A binder for this site on a DUF3168 domain-containing protein from Alphaproteobacteria faced a mixed chemical problem. The site's strands and loops presented aromatic rings, which favor burial, beside charged and polar groups, which are costly to take out of water unless they find a partner.

The target sequence was: MSAGAVLQAGVVAQLQAALDCAVFDAPPVRAAIPHAVVEDPVLGDWSSATWRGREGRLVVTLHDGGERPVRLRAALGAAEAAVEGLDPLLSDGWRLVRAQLVRSRVLRVGERWRGTSEYLVRMYRED

The starting design, a 65-residue minibinder, was: GMENFTNKELITLLLEFIPKYYPEYFEELAGSIDDDYDIEDVVEELGEEYGISREEFEKFVKEQE

All structures and binding effects described here came from computation, not measurement. Each step made one mutation in the best design so far and was judged against it.

The first step changed the binder's threonine 12 to tyrosine, which, according to the structural model, greatly decreased binding. Thr12, in helix 1, had only grazed the target's Ser48. The tyrosine variant could not be placed reliably on the target, so no new contacts could explain the loss.

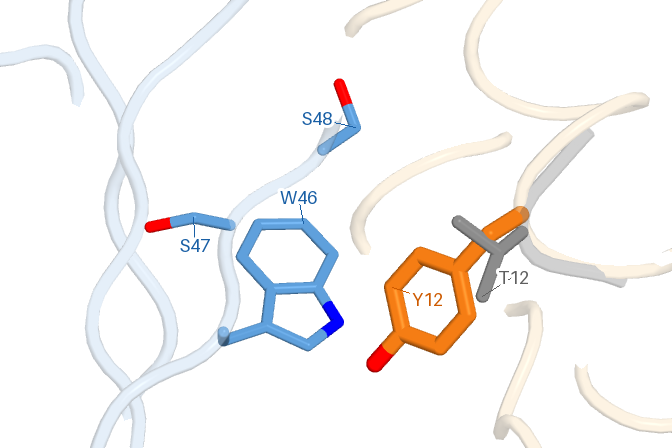
Threonine 12 to tyrosine near target Trp46, Ser47 and Ser48, with the old side chain gray, the new one orange and target residues blue. In every panel, a dashed line is a polar contact in that particular model; the text counts only contacts that most of the models share.

Following the mutation of phenylalanine 26 to tyrosine, the binder was predicted to bind much less tightly. Phe26, in helix 2, had rested against the target's Trp51 and Tyr124, whereas the variant had no dependable binding geometry. Tyrosine adds only a hydroxyl, which may have been costly to bury among those rings.

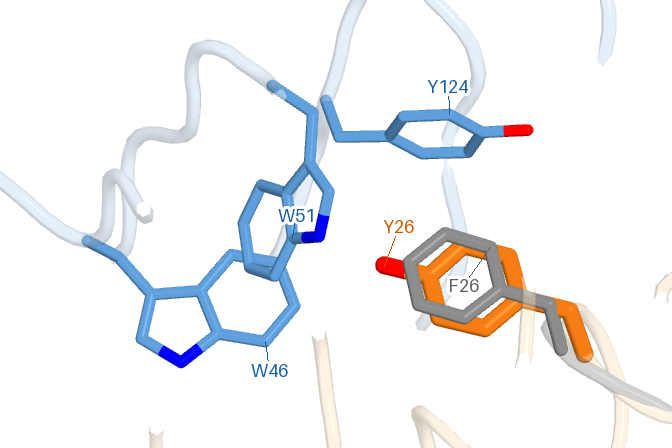
Phenylalanine 26 to tyrosine, overlaid on the earlier design's pose, with target Trp46, Trp51 and Tyr124.

As a result of changing glutamate 16 to alanine, computed affinity fell sharply. From helix 1, Glu16 had lain against the target's Ser48 and Ala49 and hydrogen-bonded to the Ala49 backbone. A methyl side chain cannot make that bond, which perhaps explained why the variant's placement was uncertain.

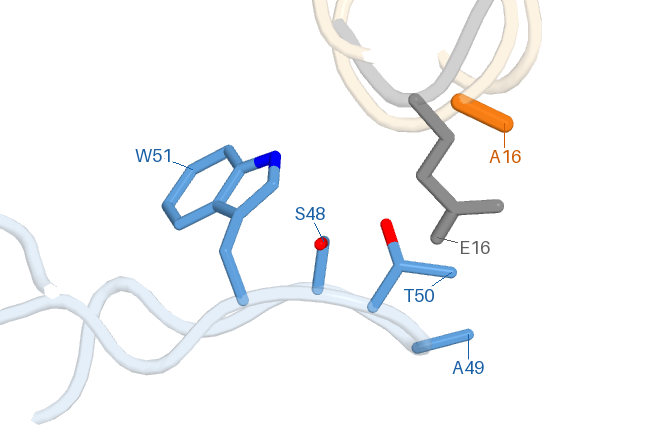
Glutamate 16 to alanine, overlaid on the earlier design's pose, with target Ser48 through Trp51.

With glutamate 27 changed to lysine, the design ranked far below the start in predicted binding. Glu27, in helix 2, had formed a salt bridge with the target's Arg95, touched Val97 and Tyr124, and hydrogen-bonded to Tyr124. No convincing complex emerged, plausibly because lysine brought a positive charge toward the arginine.

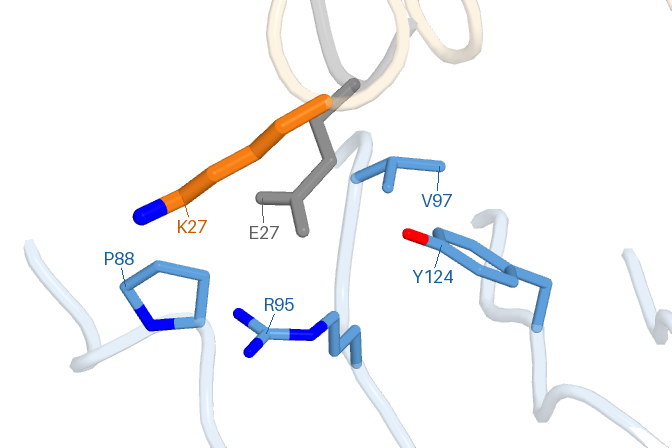
Glutamate 27 to lysine, with target Arg95, Val97 and Tyr124.

Once threonine 12 was mutated to lysine, the binder was expected to grip more loosely, though the drop was smaller than with tyrosine. Its position on the target was again unresolved. Both replacements were larger than threonine, suggesting limited room beside the target's Ser48.

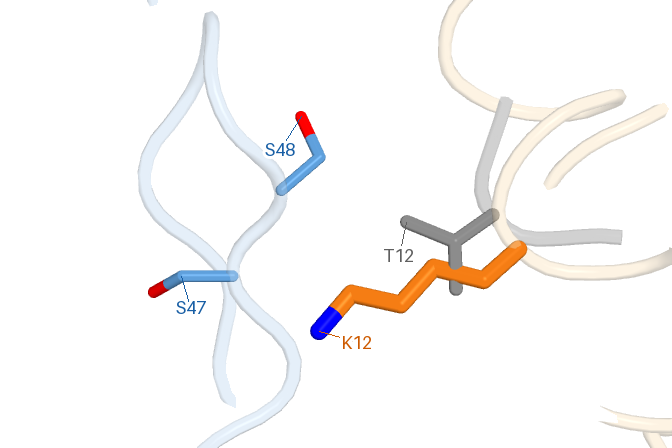
Threonine 12 to lysine, with target Ser47 and Ser48.

Changing leucine 15 to serine severely hindered modelled binding. Leu15, in helix 1, had made a hydrogen bond from its backbone to the target's Trp51, and the variant found no reliable placement. Serine keeps that backbone, so the cause may have been its smaller nonpolar surface or its weaker tendency to form a helix.

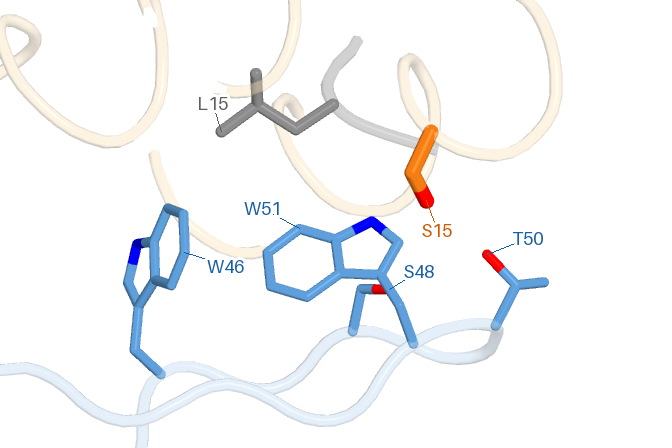
Leucine 15 to serine, overlaid on the earlier design's pose, with target Trp46, Ser48, Thr50 and Trp51.

According to the model, mutating proline 19 to tyrosine increased binding. Pro19, in helix 1, had scarcely reached the target's Trp51, while Tyr19 lay against both Thr50 and Trp51. The binder's Leu15 and Glu16 also settled against Trp51, although Leu15 lost its backbone hydrogen bond and Asp34 lost its salt bridge to the target's Arg122. Fuller coverage of the tryptophan apparently outweighed those losses, and removing proline may also have eased the helix. This became the best design so far.

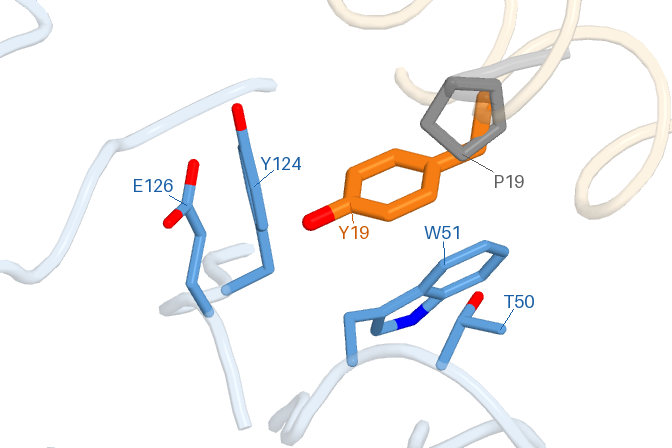
Proline 19 to tyrosine, with target Thr50, Trp51, Tyr124 and Glu126.

After the mutation of aspartate 35 to arginine, the binder was predicted to bind about as tightly as before. Asp35, in a loop, had sat near the target's similarly charged Glu55. Arg35 formed a salt bridge with it, and the binder's Asp34 regained its bridge to the target's Arg122. Exposed ion pairs compete with water, which may explain why these brought no clear gain. Asp35 was retained.

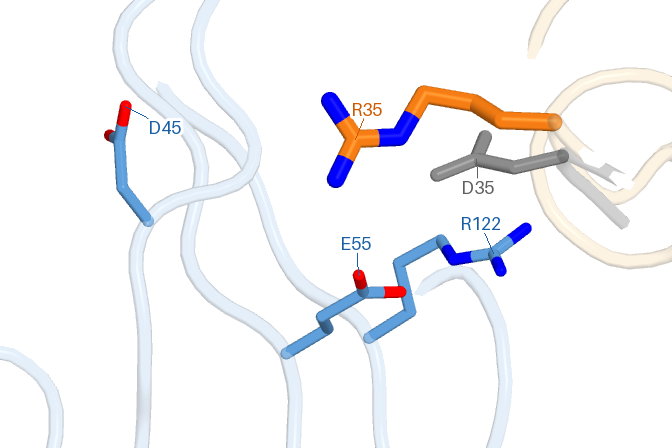
Aspartate 35 to arginine, with target Asp45, Glu55 and Arg122.

When glutamate 45 was changed to methionine, computed affinity held about level. Neither side chain at this helix 3 position made lasting contact with the target, and the mutation was not kept.

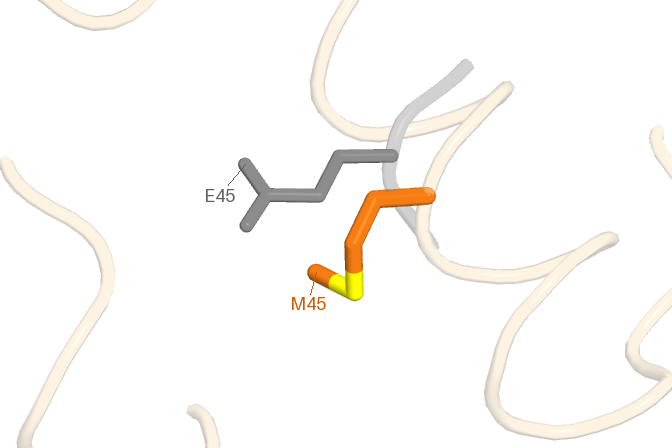
Glutamate 45 to methionine, with no target residue near enough to draw.

Phenylalanine 26 to tyrosine, now tried alongside Tyr19, fell far short of the best design so far in predicted binding. Packing against the target's Trp51 and Tyr124 again gave way to an uncertain complex, reinforcing the inference that a hydroxyl was unwelcome there.

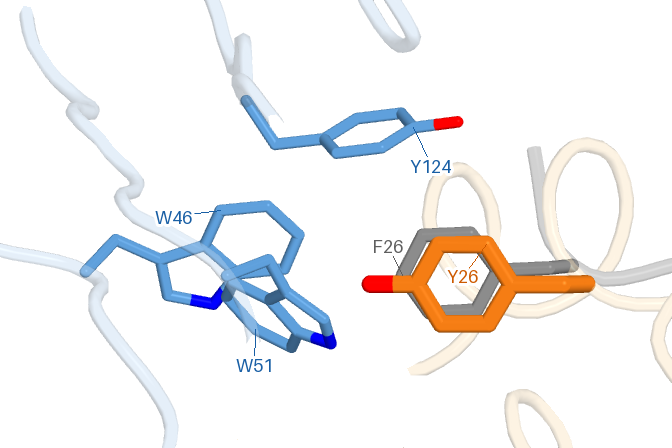
Phenylalanine 26 to tyrosine, with target Trp46, Trp51 and Tyr124.

Once isoleucine 11 was mutated to valine, the binder was expected to grip about as firmly as the best design so far. Neither residue at this helix 1 position engaged the target steadily, and trimming one carbon seemed to matter little. Ile11 stayed.

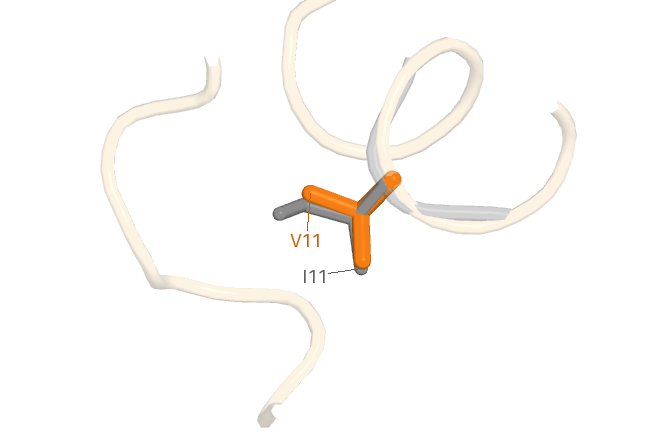
Isoleucine 11 to valine, with no target residue near enough to draw.

Changing tyrosine 19 to lysine greatly helped modelled binding. Tyr19 had leaned on the target's Thr50 and Trp51. Lys19 kept the contact with Trp51, hydrogen-bonded to the Thr50 backbone and formed a salt bridge with the target's Glu126. Lysine carries a charged amine on a hydrocarbon stem, so it could probably cover the ring while satisfying polar partners that neither proline nor tyrosine had bonded to. This variant became the best design so far.

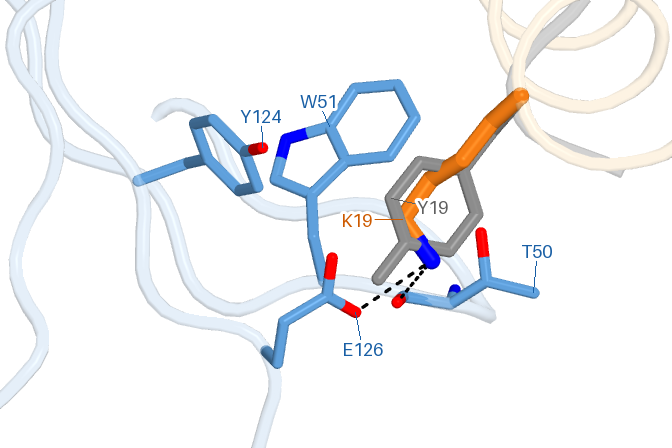
Tyrosine 19 to lysine, with target Thr50, Trp51, Tyr124 and Glu126.

In the model, mutating glutamate 16 to histidine decreased binding substantially. Glu16 had contacted the target's Ser48, Ala49 and Trp51 and bonded to the Ala49 backbone, whereas His16 touched only Thr50. The binder's Leu15 also lost its packing against Trp51, and Lys19 its hydrogen bond to Thr50. Glutamate thus seemed to help seat its neighbors along this target loop.

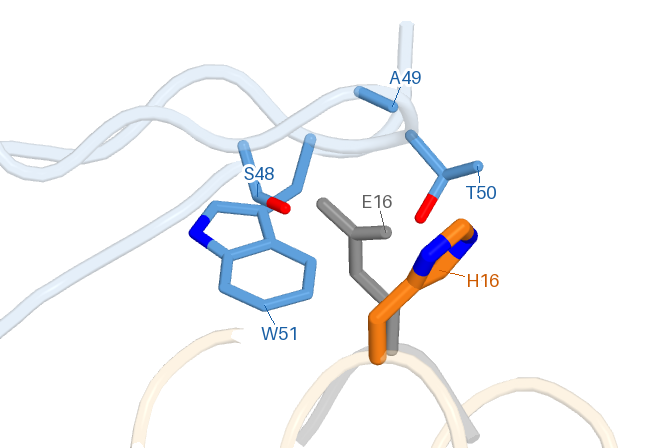
Glutamate 16 to histidine, with target Ser48 through Trp51.

Following the change of glutamate 27 to leucine, the binder was predicted to bind far less tightly. Leu27 still rested against the target's Arg95 and Tyr124, but the salt bridge, the hydrogen bond and the contact with Val97 were gone. Nonpolar contact apparently could not replace the carboxylate.

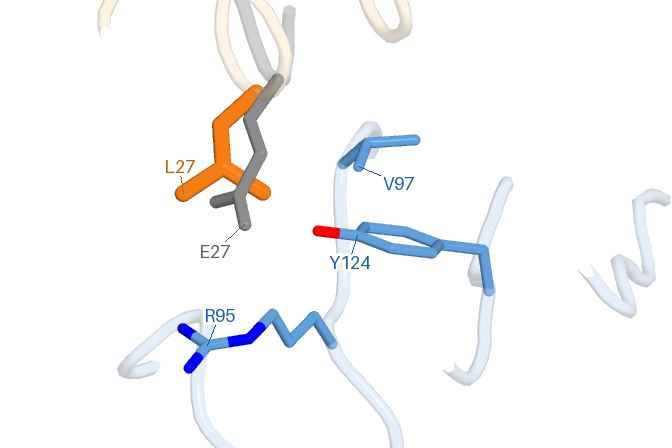
Glutamate 27 to leucine, with target Arg95, Val97 and Tyr124.

As a result of mutating glutamate 27 to tyrosine, computed affinity dropped steeply. Tyr27 met the target's Pro88 and Arg95 and hydrogen-bonded to Arg95, while the binder's Ala30 reached the target's Val97. Yet the salt bridge and the bond to Tyr124 were lost. Together with lysine and leucine, this pointed to a need for an acidic group here.

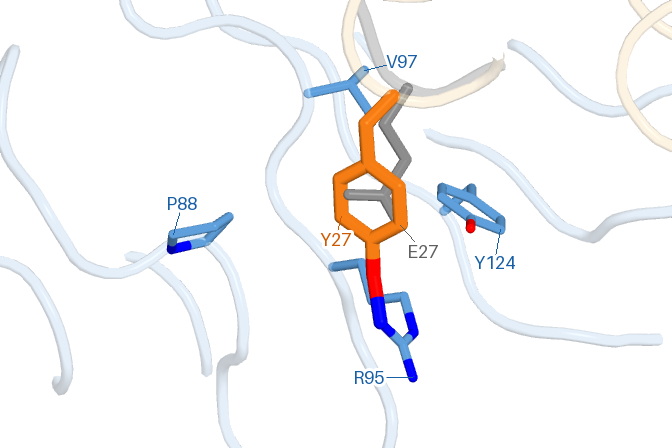
Glutamate 27 to tyrosine, with target Pro88, Arg95, Val97 and Tyr124.

Glutamate 16 to alanine, repeated with Lys19 present, left predicted binding far behind the best design so far. Ala16 merely brushed the target's Ser48 and Trp51 and lacked glutamate's bond to the Ala49 backbone. The binder's Lys19 gained packing against the target's Thr50, but this evidently did not compensate.

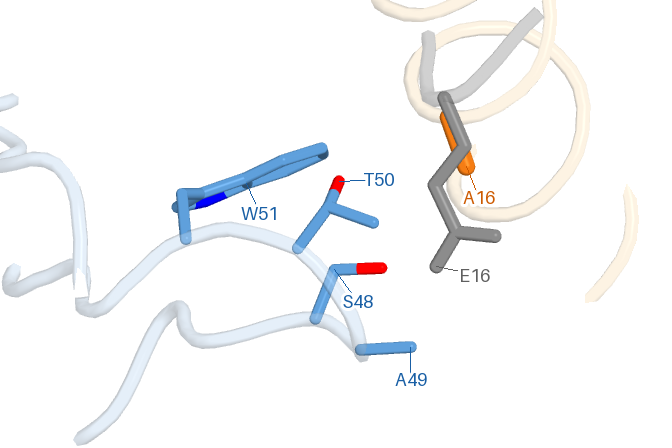
Glutamate 16 to alanine, with target Ser48 through Trp51.

The best design overall differed from the start only by proline 19 to lysine, reached by way of tyrosine. Its predicted binding was far better than the start's, and its interface was modelled with confidence.

Its sequence was: GMENFTNKELITLLLEFIKKYYPEYFEELAGSIDDDYDIEDVVEELGEEYGISREEFEKFVKEQE

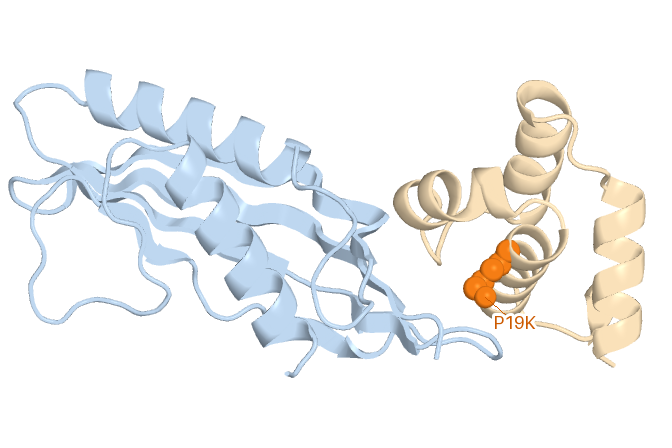
The whole final complex, with the target pale blue, the binder pale orange and the changed side chain, Lys19, as orange spheres.

Taken together, the predictions favored a binder that surrounded the target's Trp51 and paired with the polar groups nearby. In helix 1, that meant nonpolar leucine at 15, glutamate at 16 to reach the target's Ala49 backbone, and lysine at 19 to join ring packing with bonds to the target's Thr50 and Glu126. In helix 2, it meant phenylalanine at 26 against the target's Trp51 and Tyr124, and glutamate at 27 for Arg95 and Tyr124. The binder's Ala30, Ile33 and Asp34 extended the interface to the target's Trp46, Arg122 and Arg98, but their preferences went untested.

The mutations tried at binder positions 11, 35 and 45 made little predicted difference, even when they added salt bridges. The predictions disfavored large side chains at 12, serine at 15, alanine or histidine at 16, an added hydroxyl at 26, and loss of the negative charge at 27.